The target is an IPExxxVDY family protein from Cruoricaptor ignavus, possibly one domain of the full protein.
Target sequence: MKNQQFLLDDDAAEGISVGLLRLSKQLPPHEFFYHFNCANRQIYLKRIKDLKNIGRDYSSSHLRMEGYHRELRCQVQFIENRASESQVFEHQGNLFSDGADVNFLLPMHPDVDFVVRTTDNLDDFSLILLPEGLTFSIQNFQIDAGSLSDLIQFYD
The binder is an 88-residue minibinder, and this is the design the rounds begin from.
Starting binder sequence: SPERAREVKLLRKLIFNSKGALARTHDKIEDLIERIARLEEMIAEGDGENEERARRAIAKKERKVAQNRILAVRLVRLIAKLQAAAAQ

Computed backbone of the complex, before any changes:
Amino acid sequence: MKNQQFLLDDDAAEGISVGLLRLSKQLPPHEFFYHFNCANRQIYLKRIKDLKNIGRDYSSSHLRMEGYHRELRCQVQFIENRASESQVFEHQGNLFSDGADVNFLLPMHPDVDFVVRTTDNLDDFSLILLPEGLTFSIQNFQIDAGSLSDLIQFYD
Amino acid sequence: SPERAREVKLLRKLIFNSKGALARTHDKIEDLIERIARLEEMIAEGDGENEERARRAIAKKERKVAQNRILAVRLVRLIAKLQAAAAQ
């Protein structure tokens, strides 16, 4: 019975696997990506269009980097968790959002610097080589199916 | 040379990580196959009450098996390339 319920929970739309990257030193994103590109011979990250998270009561813009992984044959994206710009729209009755939360792609994880994903839904981020001494190990993480997972997967 | 020594160190780190990932990928495939077998047993024992849900779960897991098998092949090839590069 317990296994039966767990096995059947897979009939809903699938979420995505991401990596949560935390810097161990305070440094600007452009400096981190310079070091990343120097250390990693398999991926060269370039800035692409920022990810815009637009809701009814707010909008936010997140720096996004992308590169092709030659050995894994997938696109890799790094998306900044903290918004570079955000705007909260006032409606009748004032703002009811958690103000700090509109500044993050993952509001429950404000300590995360970058969300990492791949086009083939990689779930083992030990395969992404990181520059020495600048980061903690990438945390493997699941984002449940929903508007956020759709935004991350399908933003063009 | 110092540059070659740094390169070999990087290659060895990536070999180590890739071997670990390959082992975990194989473990994921085995777990998925076991879960598919349990779902097939549930279909065989049931009166069809959850059959459609179980079939969708099987199809999803079969896609994950295929994806992980592709990754495993790529990891085997990657490890061989890195080992050859480190040996030069």
Nothing here has been tested at the bench: the structures come from a model, and so does every effect on binding.

Round 1 makes two swaps in the binder's first helix, Arg38→His and Met42→Phe. Here the pair is predicted to keep binding about steady, so the running best stays as it is. Before the swaps, Arg38 lies against the target's Leu7, and Met42 covers the target's Gln4 and Leu8. Afterwards His38 only grazes Leu7, while Phe42 keeps Gln4 and trades Leu8 for Leu7. Phe is still large and nonpolar, which probably lets it go on covering this greasy patch much as Met does.

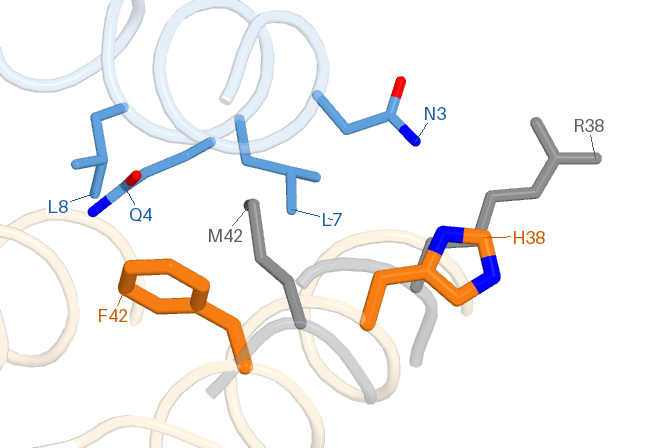
Close-up of Arg38→His and Met42→Phe, with the old side chains in gray, the new ones in orange and the target's Asn3, Gln4, Leu7 and Leu8 in blue. Here and below, any dashes link polar atoms that lie close in one sampled model; some don't hold up in repeat predictions, and the text doesn't count them.

Round 2 pairs Arg35→Leu, in helix 1, with Leu75→Pro, in helix 2. Seemingly, the double variant's predicted affinity for the target, compared with that of the running best, is far lower, and the swaps are dropped. Arg35 had rested on the target's Phe6; Leu35 just brushes Leu7. Leu75 had sat against the target's Leu127; Pro75 holds nothing steadily. A few contacts appear elsewhere, including a salt bridge from the binder's Arg74 to the target's Asp120, but they don't make up the loss. Proline fits poorly inside a helix, so it is the likelier culprit, though the round doesn't separate the two.

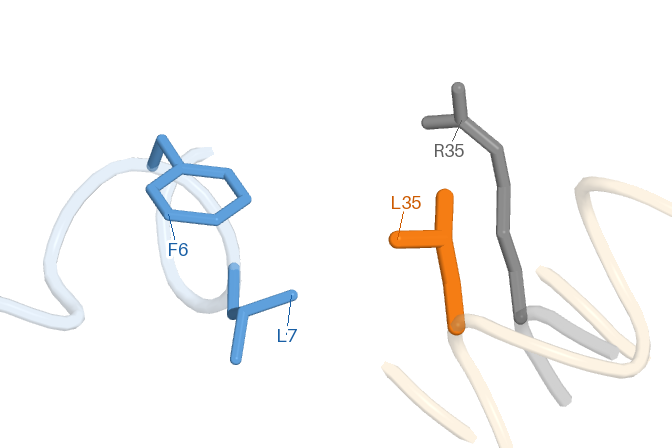
Close-up of Arg35→Leu beside the target's Phe6 and Leu7.

Round 3 is a single swap, Arg38→Asn, in helix 1. Comment attached to Arg38→Asn: by prediction, it seems not to matter much for binding. The running best is unchanged. Arg38 touches the target's Leu7 before the swap, and the shorter Asn38 touches it after. Since Leu7 offers no charge for Arg to pair with, losing the positive charge here probably costs little.

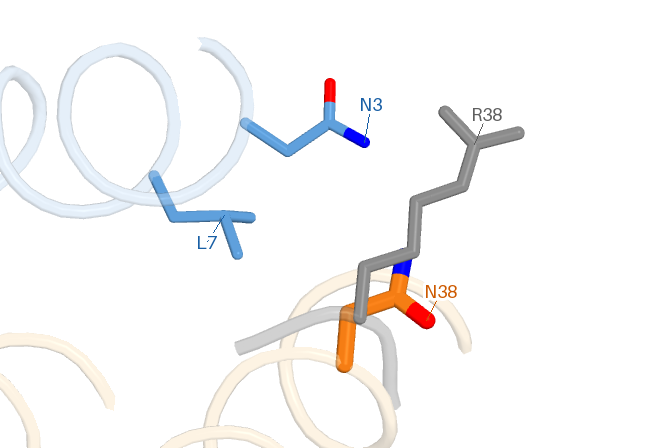
Close-up of Arg38→Asn beside the target's Asn3 and Leu7.

Round 4 combines Met42→Val, in helix 1, with Arg56→Ile, in helix 2. Here the pair is predicted to keep binding roughly steady, and the running best carries on without it. Val42 still reaches the target's Gln4 but no longer Leu8. Ile56 gives up the salt bridge that Arg56 makes with the target's Asp11 and finds no lasting contact of its own. The binder's Lys60, which isn't edited, also loses its hydrogen bonds to the backbone of the target's Asp10 and Ala12 and its contact with Glu14. So many losses would suggest a weaker binder, and the contacts don't explain why the prediction holds level.

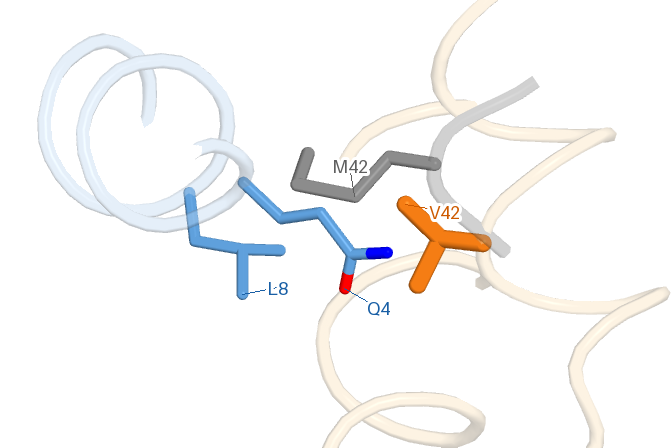
Close-up of Met42→Val beside the target's Gln4 and Leu8.

Round 5 makes two swaps in helix 1, Ala21→Asp and Arg35→Lys. Seemingly, this variant's predicted affinity for the target, compared with that of the running best, is far lower, and neither swap is kept. In the running best, Ala21 nestles against the target's Leu127 and Arg35 lies on Phe6. For the variant, the model finds no placement it can trust, so there are no new contacts to read. Arg35→Lys keeps its positive charge, whereas Ala21→Asp puts a negative charge on a greasy contact close to the target's Asp124. The Asp is therefore the more suspect of the two, but only by inference.

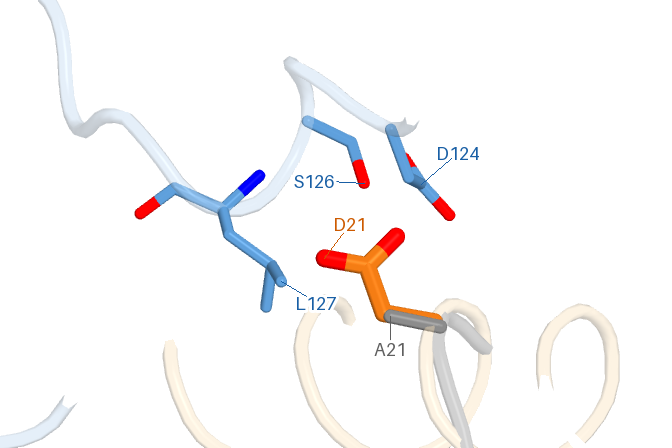
Close-up of Ala21→Asp, with the variant laid onto the earlier design's pose, beside the target's Asp124, Ser126 and Leu127.

Round 6 joins Arg35→Phe, in helix 1, to Ala57→Gly, in helix 2. Comment attached to Arg35→Phe with Ala57→Gly: as modelled, the pair seems not to matter much for binding. The running best stands. Phe35 leaves the target's Phe6 and settles on Leu7 instead. Ala57 had only a faint touch on Leu7 and Asp10, and Gly57 has no steady contact. A large aromatic side chain can plausibly replace Arg35's contact with one greasy residue by a contact with another.

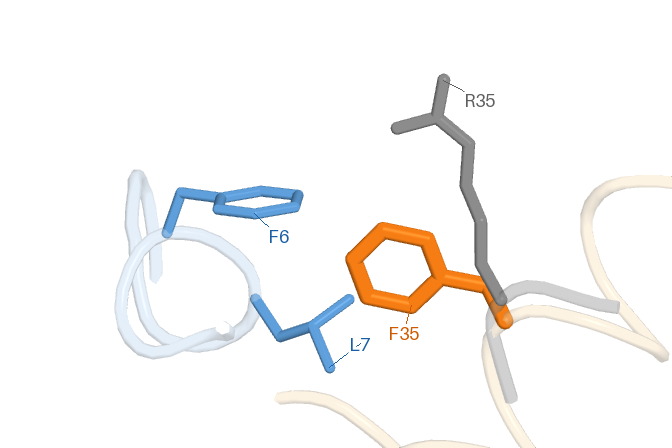
Close-up of Arg35→Phe beside the target's Phe6 and Leu7.

Round 7 is a single swap, Arg24→Lys, in helix 1. Here Arg24→Lys is predicted to raise binding, and Lys24 is carried forward in a new running best. Arg24 makes a salt bridge with the target's Asp124 and a hydrogen bond to Ser126. Lys24 keeps the salt bridge and loses the hydrogen bond. Elsewhere, the binder's Leu14 now rests on the target's Leu127, and Lys60 gains a salt bridge with Glu14. Keeping the positive charge opposite Asp124 fits the result, and the new contacts may account for the gain, though that link is an inference.

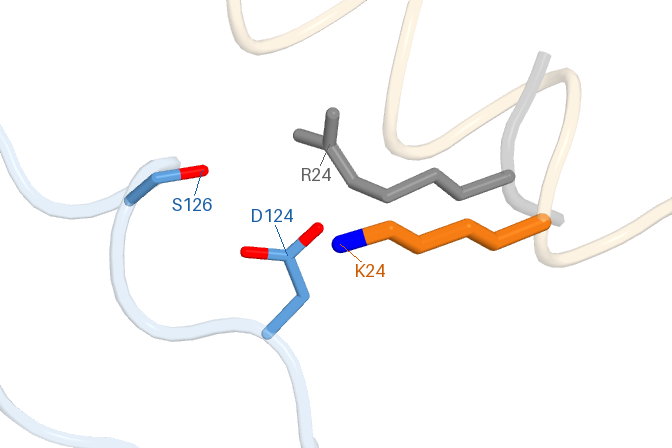
Close-up of Arg24→Lys beside the target's Asp124 and Ser126.

Round 8 is Lys81→Leu, near the end of helix 2. Seemingly, the Lys81→Leu variant's predicted affinity for the target, compared with that of the running best, is about the same. The swap isn't taken up. Lys81 forms a salt bridge with the target's Glu71; Leu81 can't, yet it still lies against the same residue. That remaining contact may be enough at this edge of the interface.

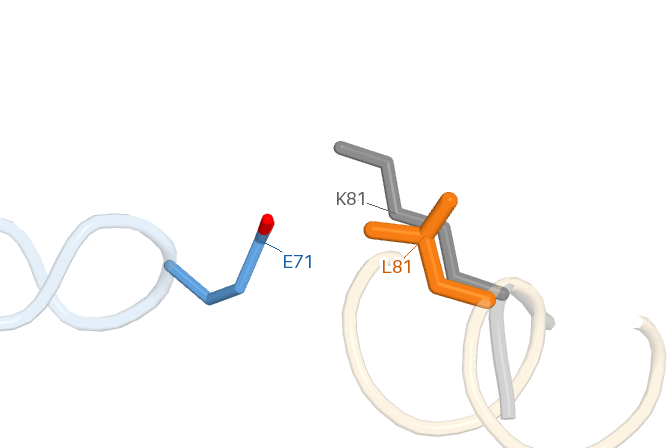
Close-up of Lys81→Leu beside the target's Glu71.

Round 9 brings together Ser18→Asn, in helix 1, and Asn50→Asp, in the loop between the helices. Comment attached to Ser18→Asn with Asn50→Asp: the pair seems to hurt predicted binding badly. The running best goes on unchanged. Ser18 had only a light touch on the target's Leu127, while Asn50 sat against Leu8. With both swaps in place, the modelled pose is too uncertain to interpret. Asp50 adds a negative charge near a target stretch that already holds Asp9, Asp10 and Asp11, which may contribute, but the two swaps can't be told apart.

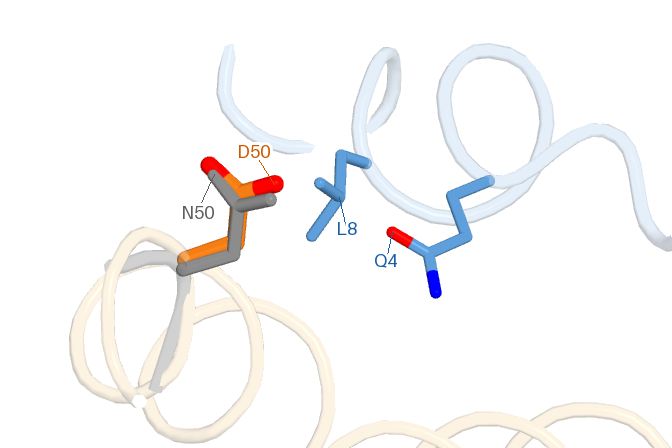
Close-up of Asn50→Asp, with the variant laid onto the earlier design's pose, beside the target's Gln4 and Leu8.

Round 10 pairs Ser18→Arg, in helix 1, with Lys60→Tyr, in helix 2. Here the two swaps are predicted to lower binding by a large margin, and both are set aside. Lys60 is busy in the running best: it hydrogen-bonds to the backbone of the target's Asp10 and Ala12 and forms a salt bridge with Glu14. Again the model can't place the variant reliably. Tyr60 carries no positive charge to offer Glu14, a probable part of the cost, while the share due to Arg18 stays unknown.

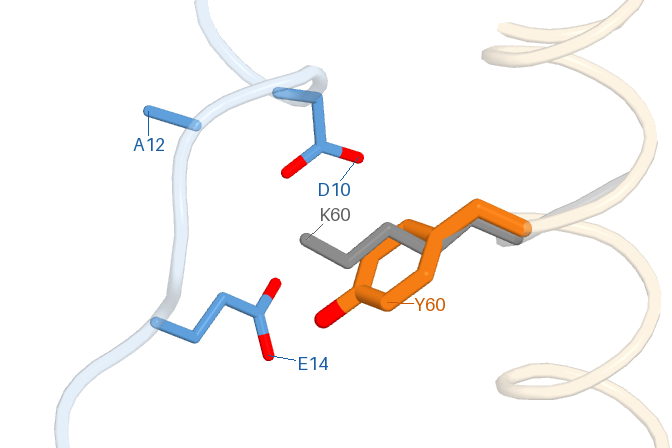
Close-up of Lys60→Tyr, with the variant laid onto the earlier design's pose, beside the target's Asp10, Ala12 and Glu14.

Round 11 returns to the same place in helix 2 with one swap, Lys60→Glu. Seemingly, the Lys60→Glu variant's predicted affinity for the target, compared with that of the running best, is lower. Lys60 stays. The hydrogen bonds to Asp10 and Ala12 and the salt bridge to Glu14 all go, and Glu60 now sits close to the target's Glu14. Two negative charges repel, which likely explains the drop, and here no second swap clouds the reading.

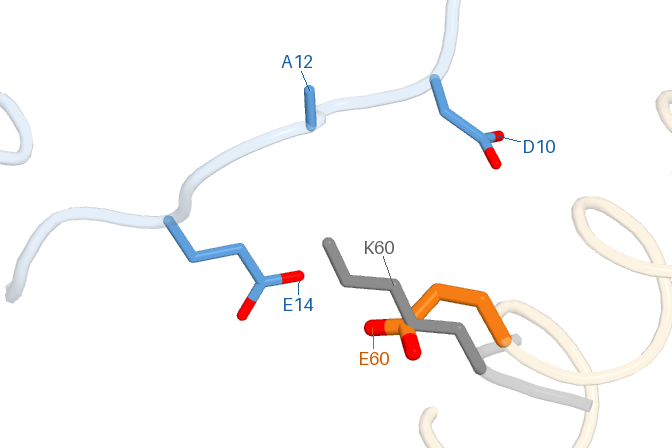
Close-up of Lys60→Glu beside the target's Asp10, Ala12 and Glu14.

Round 12 swaps Glu41→Arg, in helix 1, and Lys61→Tyr, in helix 2. Comment attached to Glu41→Arg with Lys61→Tyr: together they seem to hurt predicted binding. The running best is kept. Position 41 has no steady contact with the target before or after. Lys61 pairs with the target's Asp10 through a salt bridge, but Tyr61 merely skims Leu7, and the neighboring Lys60 loses its hydrogen bond to the backbone of Ala12. The missing positive charge opposite Asp10 is the likeliest reason.

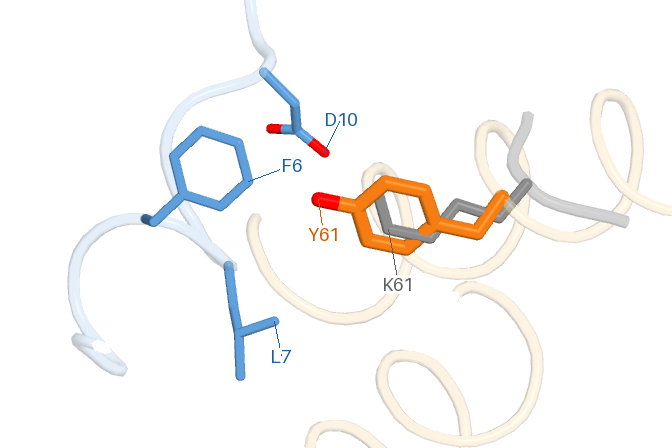
Close-up of Lys61→Tyr beside the target's Phe6, Leu7 and Asp10.

Round 13 is a single swap in helix 1, Asn17→Gln. Here Asn17→Gln is predicted to lower binding sharply, and Asn17 remains. Asn17 hydrogen-bonds to the backbone of the target's Ser126 and also lies against that residue. For the Gln17 variant, the model reaches no dependable pose. Both side chains end in the same amide group, but Gln is longer, so the spot probably suits only the shorter one.

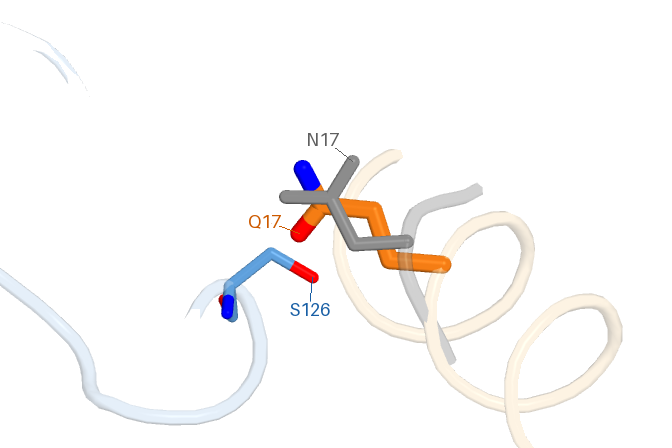
Close-up of Asn17→Gln beside the target's Ser126.

Round 14 combines Met42→Asn, in helix 1, with Lys60→Tyr, in helix 2. Seemingly, this variant's predicted affinity for the target, compared with that of the running best, is lower, so it goes no further. Met42's cover over the target's Gln4 and Leu8 shrinks to faint touches by Asn42 on Asn3, Phe6 and Leu7. Tyr60 has little more than a glancing contact with Glu14. The binder's Leu39 gains Phe6, but Asn50 loses Leu8 and Lys64 loses its salt bridge with Glu14. A polar side chain over greasy residues and a lost positive charge near an acid both point the same way, with no telling which weighs more.

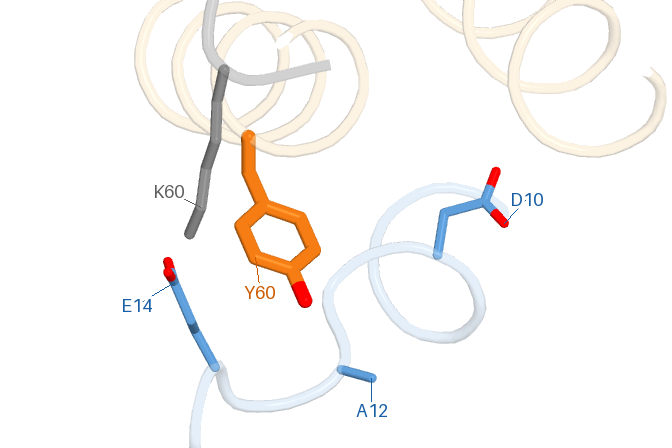
Close-up of Lys60→Tyr beside the target's Asp10, Ala12 and Glu14.

Round 15 puts Arg35→Ala, in helix 1, with Ala54→Phe, in helix 2. Comment attached to Arg35→Ala with Ala54→Phe: the pair seems to hurt binding, according to the model. The running best holds. Ala35 is too small to do more than graze the target's Leu7, and the contact with Phe6 is gone. Phe54 does gain Gln4 and Leu8, but the binder's Met42 and Asn50 both come off Leu8. The bulky newcomer seems to displace existing contacts as much as it adds its own.

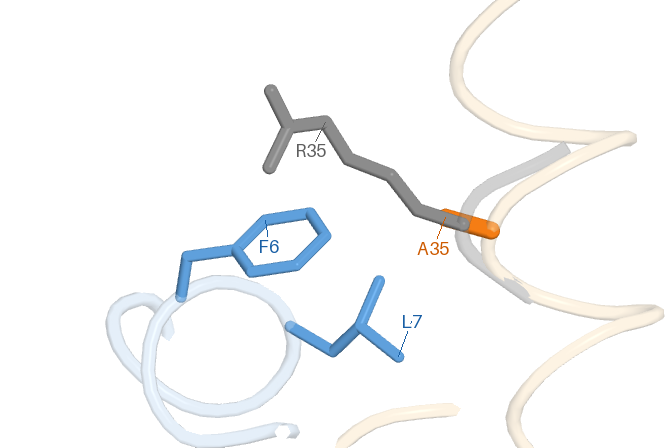
Close-up of Arg35→Ala beside the target's Phe6 and Leu7.

Round 16 swaps Met42→Ala, in helix 1, and Lys61→Val, in helix 2. Here the pair is predicted to lower binding, and the running best stays put. Ala42 holds none of what Met42 held on the target's Gln4 and Leu8. Val61 still leans on Asp10 but can't form the salt bridge that Lys61 does. Arg35 picks up a salt bridge with Asp10, which evidently isn't enough to compensate. Lost size at 42 and lost charge at 61 are both plausible causes.

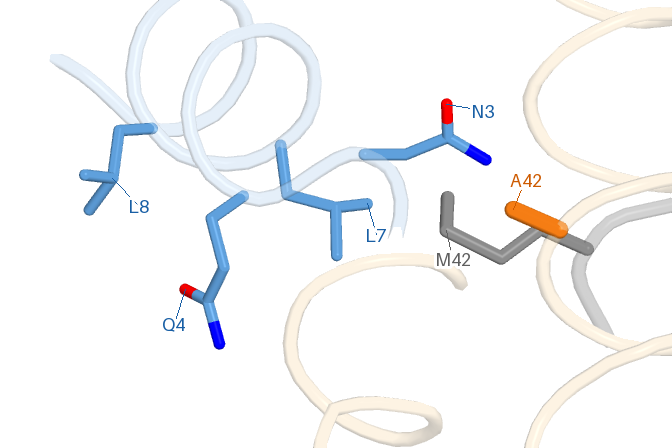
Close-up of Met42→Ala beside the target's Asn3, Gln4, Leu7 and Leu8.

Round 17 pairs Leu14→Gln, in helix 1, with Ala57→Ile, in helix 2. Seemingly, this variant's predicted affinity for the target, compared with that of the running best, is higher, and both swaps are carried forward. Leu14 had rested on the target's Leu127; Gln14 lies against Leu129 instead. Ala57 had scarcely met Leu7, while Ile57 covers Leu8 and Asp11. Alongside, Arg35 gains a salt bridge with Asp10, and Arg53 a hydrogen bond to the backbone of Leu8. A larger nonpolar side chain near Leu8 is a sensible source of the gain, but Gln14 arrives with it, so the credit stays shared.

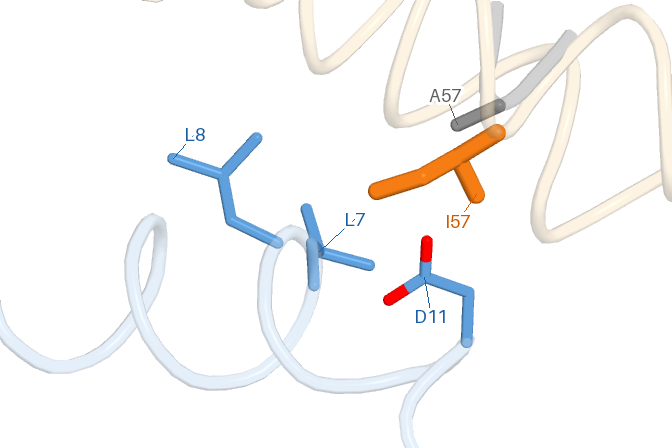
Close-up of Ala57→Ile beside the target's Leu7, Leu8 and Asp11.

This last variant is the overall best. It carries Arg24→Lys, Leu14→Gln and Ala57→Ile, and is predicted to bind far better than the starting design.
Final binder sequence: SPERAREVKLLRKQIFNSKGALAKTHDKIEDLIERIARLEEMIAEGDGENEERARRIIAKKERKVAQNRILAVRLVRLIAKLQAAAAQ

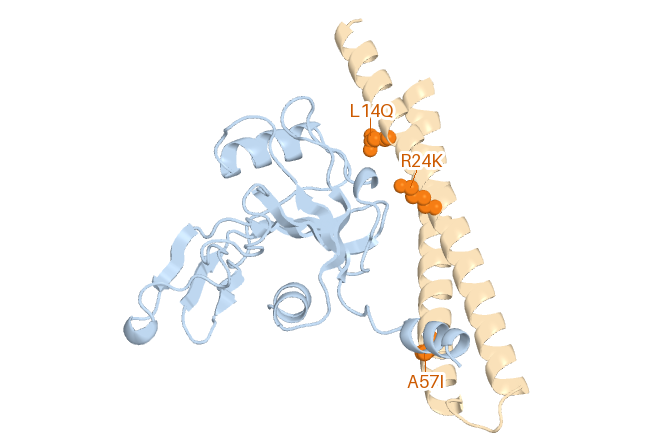
The whole final complex, with the target in pale blue, the binder in pale orange and the side chains that differ from the start shown as orange spheres.

What the predictions favor for this target is a binder that sets positive charges against its acids and nonpolar side chains against its leucines. Lys60 is the clearest case: Glu fails there alone, and Tyr fails in both of its pairings. Lys61, facing Asp10, looks similar, although Tyr and Val were each tried only alongside another swap. At 24, Lys is preferred to Arg opposite Asp124. Asn17 is best left alone, since even Gln is predicted to cost a great deal.

Around Leu7 and Leu8, position 42 appears to want a nonpolar side chain with some bulk: Met, Phe and Val hold up, while Ala and Asn appear only in weaker pairs. Ile at 57 looks useful, with Gln14 sharing the credit. Position 35 is harder to read, because every swap there came with another; Phe is tolerated, and Arg can reach Asp10. Positions 38 and 81 are forgiving.

The things to avoid are a negative charge facing the target's acids, most clearly at 60 and possibly at 21 and 50, and, more tentatively, a proline within helix 2.